# A minibinder for a Solitalea AraC effector-binding domain, edit by edit

The target was an AraC effector-binding domain-containing protein from Solitalea.

Target sequence: MSSQNGYVLTHFTDFYFVGKSIRTSNETAETDIGNFWAQFLQQNWIEQVEHKSGNRILGLYYDYEGDFTKPYSFAIGCRVDNIDVVPEGLIALKIPASNYAEFIARGKMPDCIIDTWVDIWNSDIDRSYTFDLEAYSPDSFVSEDAHVEIFISTK

Starting binder: GESKEQLFQILRKAARVILPMIAYLNSQIEKITEAEVQLFRRNFKSFREEIRKHVEAVGDPALKKEYDRVMDKYHRKIEALKERFLRVKAAMQ

Predicted structure:
């Protein structure tokens, strides 16, 4: 089950995100986050978002009450170049500049994502628990050769 | 090495990954192939078996109970997806 640790330290300047968000915790995340992804894949609320930066679907973990064992928010959306126009029913977030550890989940689903999270949990990174991101393409959800970037905010 | 605590975390994460996979396939039900459905079912079986080995090695009853709950739940959802796929393909003939 465990895999080799592998990450690249990087820095992002601030950026904008548009999407929808829910509040959850690890105790209820199975239902909350799972159903939320199902809603997204059915409704595709980012289809009408203007000024998208790239084509990635972002899962965003933020507003941690502490670490992963306490409540947090989870959002599904996309990066945008500006937030001048935000579709009705969506929210906009400004994600502050931060350092990240980048992990790449590569391979068959669901194993590649799960193995990568095991690497994250076993890593020596100093997580800040501010913003963490999973970046998907539509092809990533059922693939023998998925490519998903996971960015974990660090201090 | 997978500890008991890490295996609980794996089970929680599995749900958050597998449900979107099922939702994706349902959203594409008319476009996907039987090969893609069978690939998903095979990958789930392989994942379930891999986790089963670690759960059995730990031997904790609460962990086993959670393993069974999670894997039985997603097995049922995946079989429901297969059943829907077969009905849709039959209707398209």
């Amino acid at each position: 089950m465990s895999s080799q640790n592998g990450y690249v330290l990087t820095h992002f300047t601030d950026f904008y995100f548009v999407g929808k968000s829910i509040r959850t915790s690890n105790e209820t995340a199975e239902t909350d986050i799972g159903n939320f992804w199902a809603q997204f894949l059915q409704q595709n609320w980012i289809e009408q978002v203007e000024h998208k930066s790239g084509n990635r679907i972002l899962g965003l973990y933020y507003d941690y009450e502490g670490d992963f064992t306490k409540p947090y928010s989870f959002a599904i959306g996309c990066r945008v170049d500006n937030i001048d126009v935000v579709p009705e029913g969506l929210i906009a977030l400004k994600i502050p500049a931060s350092n990240y550890a980048e992990f790449i989940a590569r391979g068959k689903m669901p194993d590649c994502i799960i193995d990568t999270w095991v690497d994250i949990w076993n890593s020596d990174i100093d997580r800040s628990y501010t913003f963490d991101l999973e970046a998907y393409s539509p092809d990533s959800f059922v693939s023998e050769d998925a490519h998903v970037e996971i960015f974990i905010s660090t201090k | 090495g997978e500890s008991k605590e890490q295996l609980f975390q794996i089970l929680r994460k599995a749900a958050r990954v597998i449900l979107p996979m099922i939702a994706y396939l349902n959203s594409q039900i008319e476009k996907i192939t039987e090969a893609e459905v069978q690939l998903f079912r095979r990958n789930f079986k392989s994942f379930r078996e891999e986790i089963r080995k670690h759960v059995e090695a730990v031997g904790d009853p609460a962990l086993k109970k959670e393993y069974d709950r999670v894997m039985d739940k997603y097995h049922r959802k995946i079989e429901a997806l297969k059943e829907r796929f077969l009905r849709v393909k039959a209707a398209m003939q």

All structures and effects on binding described here were predicted by computer, and none was measured.

## R16L

Following R16L, the target was predicted to be bound better than by the starting design. Arg16, on the binder's first helix, had rested against the target's Ala29, Ile33 and Tyr61. Leucine gave up Tyr61 but kept Ala29 and Ile33, which suggests that this nonpolar patch preferred a compact hydrophobic side chain to a long, charged one. The mutant became the current lead.

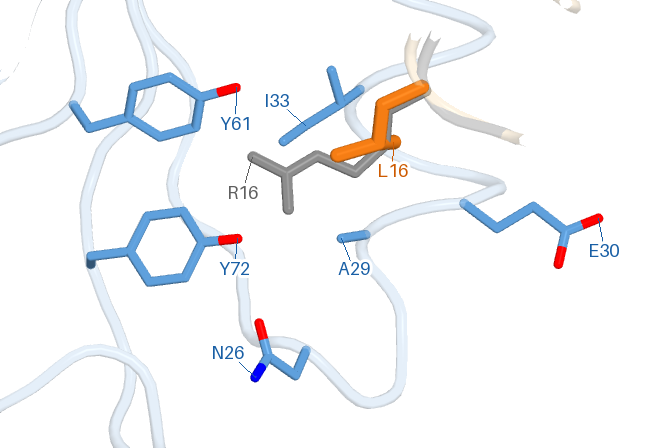
R16L, with the old side chain in gray, the new one in orange, and target residues including Ala29, Ile33 and Tyr61 in blue. Here and below, any dashes link polar atoms that lie close in one sampled model; the description keeps to bonds found in a majority of the models.

## A14R

The modelled complex bearing A14R was far looser than with the current lead. Ala14, on the first helix, had only grazed the target's Ile114. The mutant could not be placed reliably on the target, so any explanation is tentative, but a charge may have been unwelcome beside that hydrophobic residue. Alanine stayed.

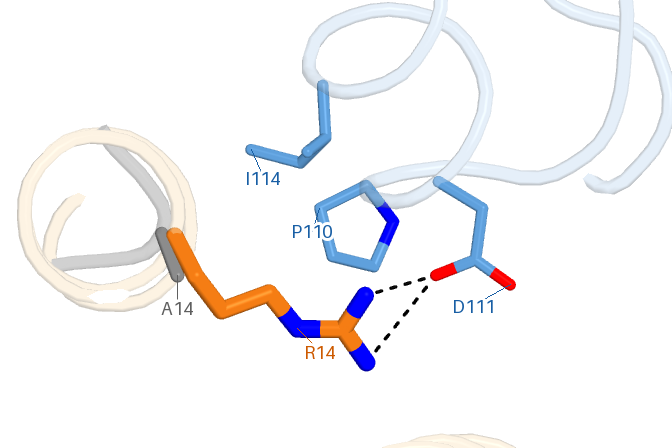
A14R beside the target's Pro110, Asp111 and Ile114.

## S27M

The next edit was S27M, and the predicted outcome was a decline in binding. Ser27, on the first helix, had touched the target's Leu41. Methionine kept that contact and reached the target's Gln42, while binder Arg12 settled against target Asn26. These added contacts did not explain the decline, and the edit was dropped.

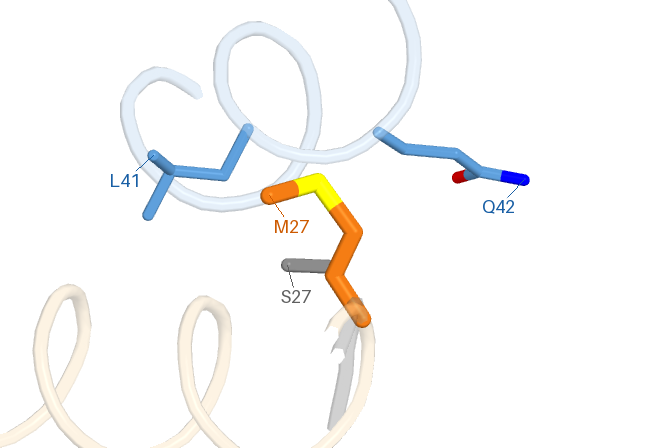
S27M with the target's Leu41 and Gln42.

## N43Y

Against the current lead, N43Y lost heavily on predicted binding. Asn43, on the binder's second helix, had lain against Lys108 in a target loop. The tyrosine mutant yielded no trustworthy model of the complex. Perhaps the ring was too bulky for a site that suited a small polar side chain. Asparagine was retained.

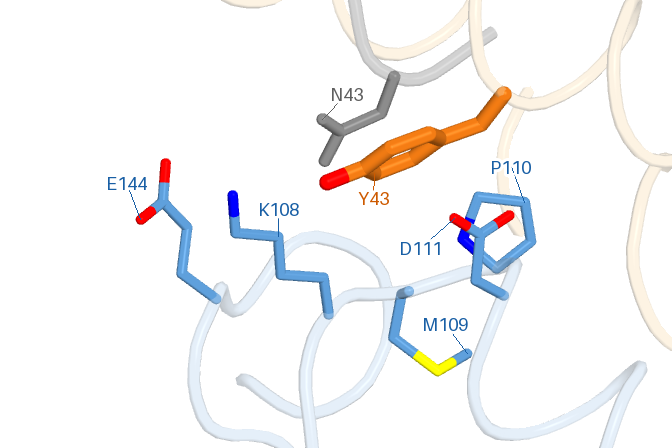
N43Y near the target's Lys108, Met109 and Glu144.

## I18M+F40I+K73V

With I18M+F40I+K73V, the target was expected to be bound about as well as by the current lead. On the first helix, Met18 met the target's Pro110 as isoleucine had, and on the second, position 40 still only brushed the target's Val142. Replacing Lys73 on the third helix removed a salt bridge to the target's Glu30.

Contacts appeared elsewhere, including binder Lys13 with target Ile114 and binder Leu19 with target Glu30. Gains and losses may have cancelled, or each may have mattered little. None of the edits was kept.

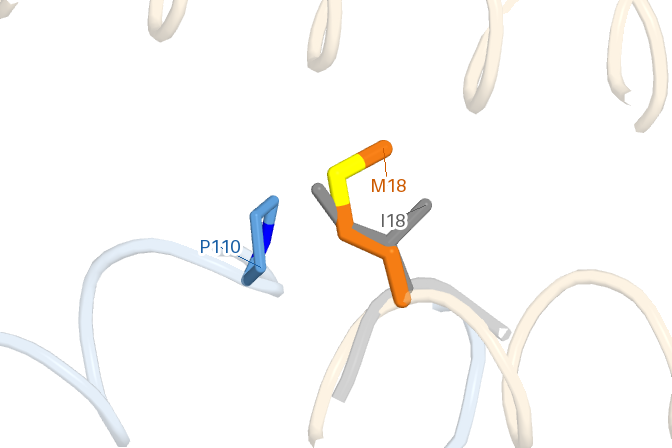
I18M next to the target's Pro110.

## E50R

The complex bearing E50R was predicted to be tighter than with the current lead. Glu50, on the second helix, had held a negative charge close to the target's Asp111. Arginine instead formed salt bridges with the target's Asp111 and Asp115 and touched its Met1. Turning repulsion into attraction at this acidic patch was the likely source of the gain. E50R joined R16L in the current lead.

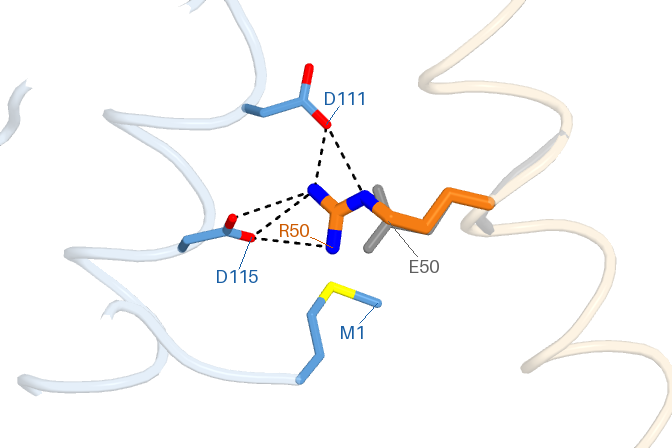
E50R with the target's Met1, Asp111 and Asp115.

## I18L

The binder next received I18L, and computed binding was essentially unchanged. Leucine took over isoleucine's contact with the target's Pro110, with some rearrangement around the target's Glu30. Together with the earlier methionine, this suggested that position 18 accepted various hydrophobic side chains of similar size. Isoleucine remained.

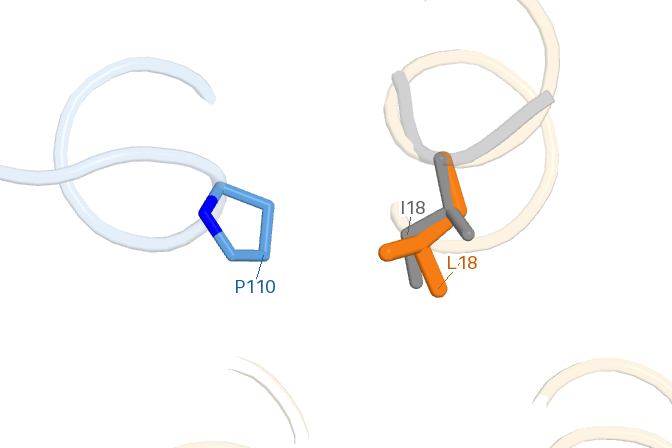
I18L beside the target's Pro110.

## E2Y+L19S+F40L

Against the current lead, E2Y+L19S+F40L won on predicted binding. Glu2, in the loop at the binder's N-terminus, had made no lasting contact, whereas tyrosine lay against the target's Val118. On the first helix, serine largely gave up Leu19's contact with the target's Gly34. Leu40, like the phenylalanine before it, hardly reached the target's Val142.

Elsewhere, the binder's Val17, Tyr24 and Leu39 picked up the target's Ile114, Pro138 and Val142, respectively. Covering a valine with an aromatic ring plausibly helped, but no edit was tested alone, so none could be credited. All three entered the current lead.

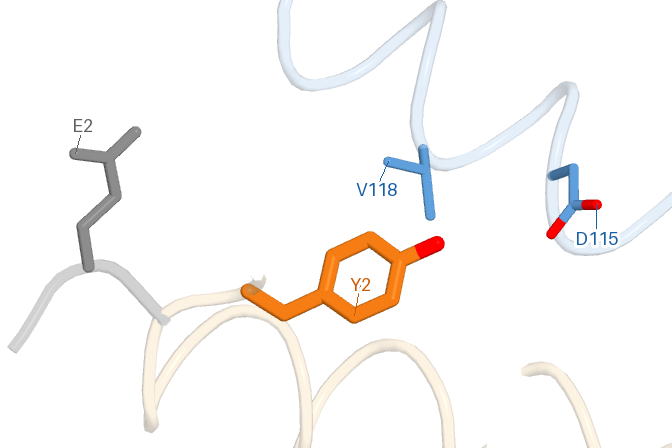
E2Y near the target's Asp115 and Val118, with the old binder laid onto the new pose.

## S19N

After S19N, the target was predicted to be held about as well as by the current lead. Asparagine restored the contact with the target's Gly34, and binder Ala23 gained target Leu41, but binder Val17 lost target Ile114. Closer contact with Gly34 apparently brought no net benefit, and serine stayed.

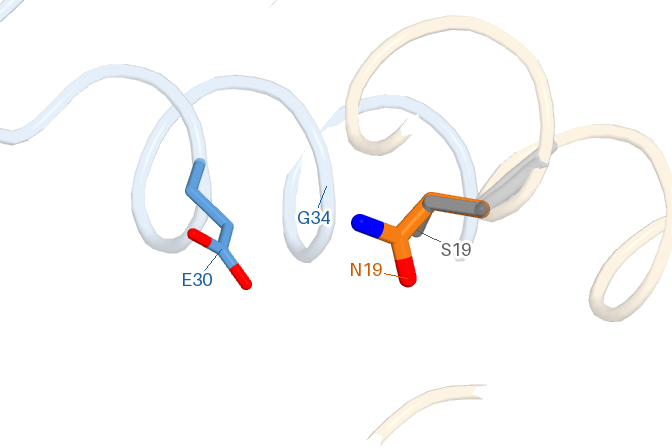
S19N with the target's Glu30 and Gly34.

## V17W+M21W+K73E

The complex bearing V17W+M21W+K73E was computed to be much looser than with the current lead. On the first helix, Val17 had nestled against the target's Pro110, Ile113 and Ile114. Tryptophan lost Ile114 and spread to the target's Met109, Tyr136 and Phe141. Binder Met21 had spanned target Met109, Pro110 and Val142, of which Trp21 kept only Met109. K73E replaced the salt bridge to the target's Glu30 with neighboring negative charges.

The binder's Ile18, Pro20 and Leu25 also lost contacts, as though the large rings had wedged the helix out of position. Crowding and repulsion could both have contributed, and the mutant was set aside.

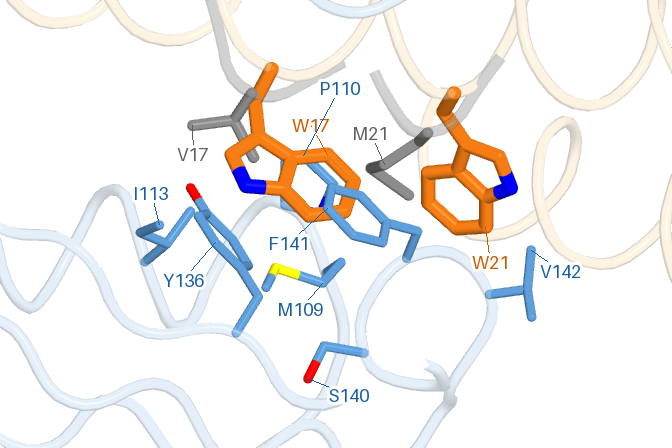
V17W and M21W among target residues including Met109, Pro110, Ile113 and Phe141.

## A23P+R42L+R69W

The edits A23P+R42L+R69W came next, and the result was a steep decline in predicted binding. Pro23 kept alanine's contact with the target's Ala38 and added its Leu41, but proline lacks a backbone NH and may have distorted the first helix. Consistent with that, the binder's Val17, Pro20 and Tyr24 all lost some packing.

R42L, on the second helix, removed a salt bridge to the target's Glu144, and R69W, on the third, removed one to its Glu30. The effects could not be separated, and no edit was carried forward.

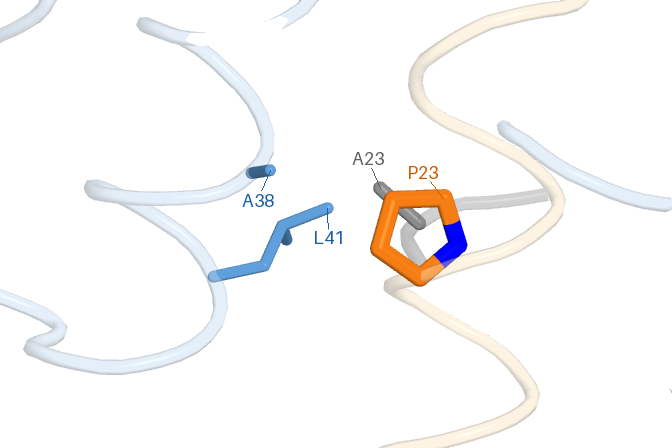
A23P beside the target's Ala38 and Leu41.

## S19N+R42K+K73H

Against the current lead, S19N+R42K+K73H roughly tied on predicted binding. Asn19 again reached the target's Gly34, and Lys42 preserved arginine's salt bridge to the target's Glu144. His73 lost the bridge to the target's Glu30 and only skimmed that residue. As with K73V, the binder seemed able to spare this interaction. The current lead was unchanged.

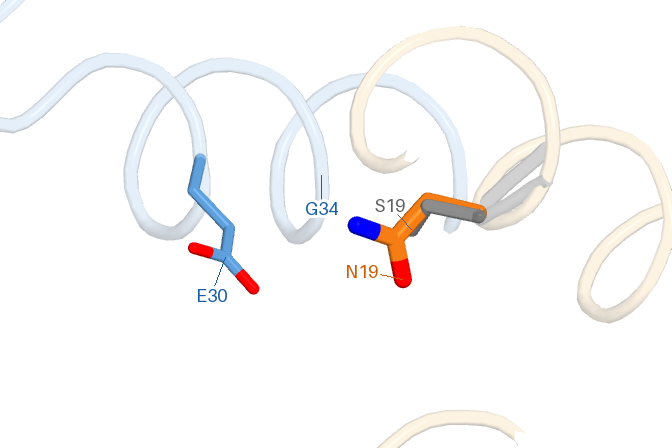
S19N from this mutant, with the target's Glu30 and Gly34.

## L16V

Following L16V, modelled binding was about as good as that of the current lead. The shorter valine still reached the target's Ala29 and Ile33, and binder Ala23 gained target Leu41. Either branched hydrophobic residue appeared sufficient for this patch. Leucine was kept.

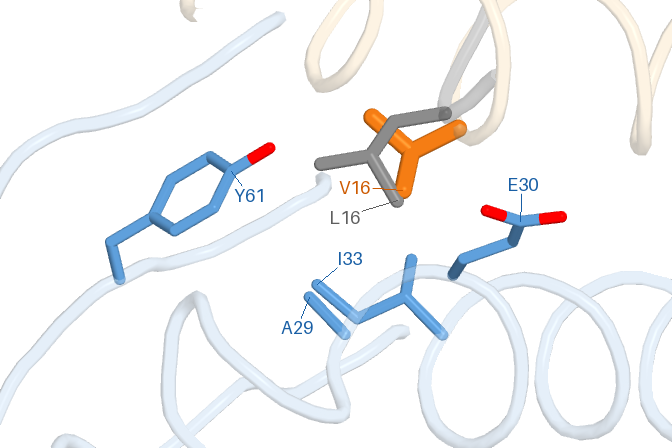
L16V with the target's Ala29, Glu30, Ile33 and Tyr61.

## A14F+V37L+K82R

The complex bearing A14F+V37L+K82R was predicted to be about as tight as with the current lead. Phe14 pressed against the target's Pro110 and Ile114, but the binder's Ile18 and Val17 lost their respective contacts with those residues, and its Asn43 lost its packing against target Lys108. Positions 37 and 82, on the second and third helices, had no persistent target contact before or after.

The ring seemed mostly to take over its neighbors' work. Its tolerance also suggested that size alone had not been the trouble with A14R. These edits were not adopted.

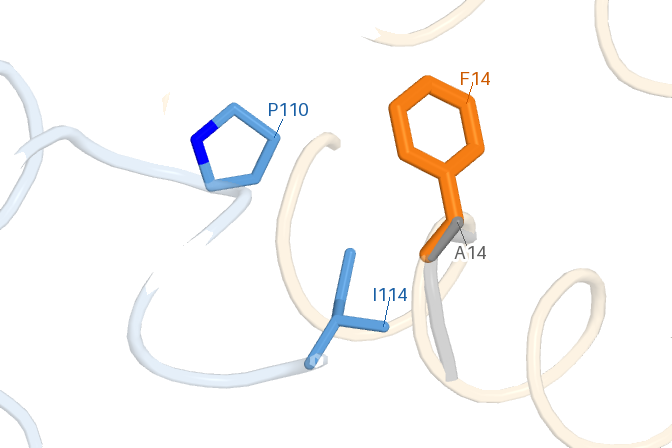
A14F next to the target's Pro110 and Ile114.

## V17I

Against the current lead, V17I came out about level on predicted binding. Isoleucine kept the target's Pro110 and Ile113 but lost its Ile114, while binder Ala23 gained target Leu41. The site apparently had room for an extra carbon without rewarding it, and valine stayed.

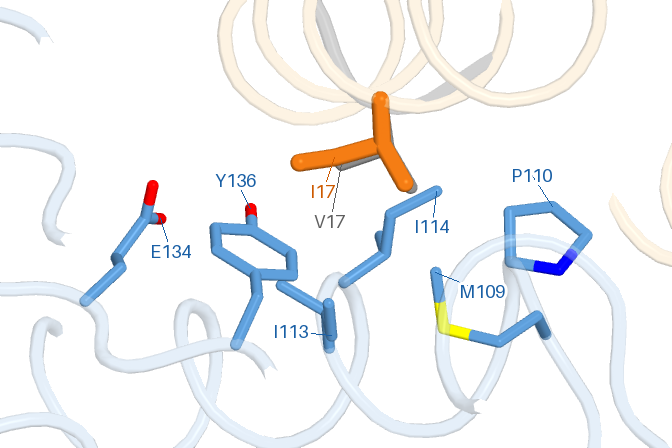
V17I among target residues including Pro110, Ile113 and Ile114.

## The best design and what the target wants

The top-ranked design carried E2Y+R16L+L19S+F40L+E50R. It was predicted to bind far better than the starting design, and its interface was modelled with confidence.

Final binder: GYSKEQLFQILRKAALVISPMIAYLNSQIEKITEAEVQLLRRNFKSFRERIRKHVEAVGDPALKKEYDRVMDKYHRKIEALKERFLRVKAAMQ

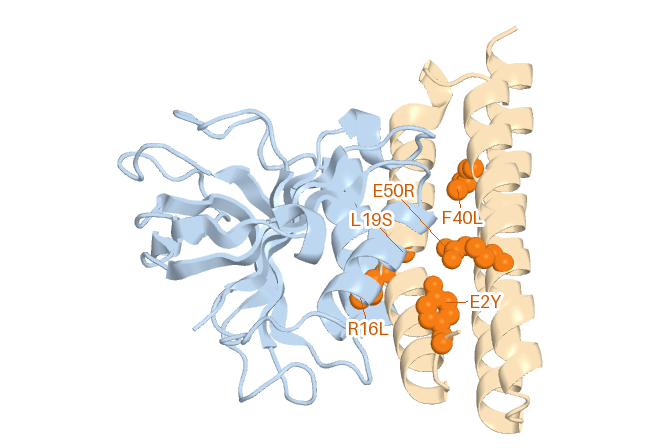
The final complex, with the target in pale blue, the binder in pale orange, and side chains that differ from the start as orange spheres.

The predictions favored a largely hydrophobic face on the binder's first helix. Leucine or valine at position 16 suited the target's Ala29 and Ile33. Medium-sized nonpolar residues at 10, 17, 18 and 21 covered the target's surface around Pro110, Ile113 and Ile114, while binder Pro20 and Tyr24 met the region of target Trp37, Leu41 and Phe141. Binder Tyr2 extended the interface to target Val118, although its own contribution was not isolated.

The predictions also favored positive charge opposite the target's acidic residues, most clearly arginine at binder position 50 facing Asp111 and Asp115. Arginine or lysine at 42 paired with target Glu144, and binder Arg69 with target Glu30, where the bridge from Lys73 seemed dispensable.

On the binder, they argued against arginine at 14, methionine at 27 and tyrosine at 43, where asparagine hydrogen-bonded to the backbone of target Met109. Two combinations also fared badly: tryptophans at 17 and 21 with an acid at 73, and proline at 23 with the loss of the salt bridges at 42 and 69. More contact alone did not reliably improve predicted binding, and the clearest gains came from matching a side chain's chemistry to the patch it faced.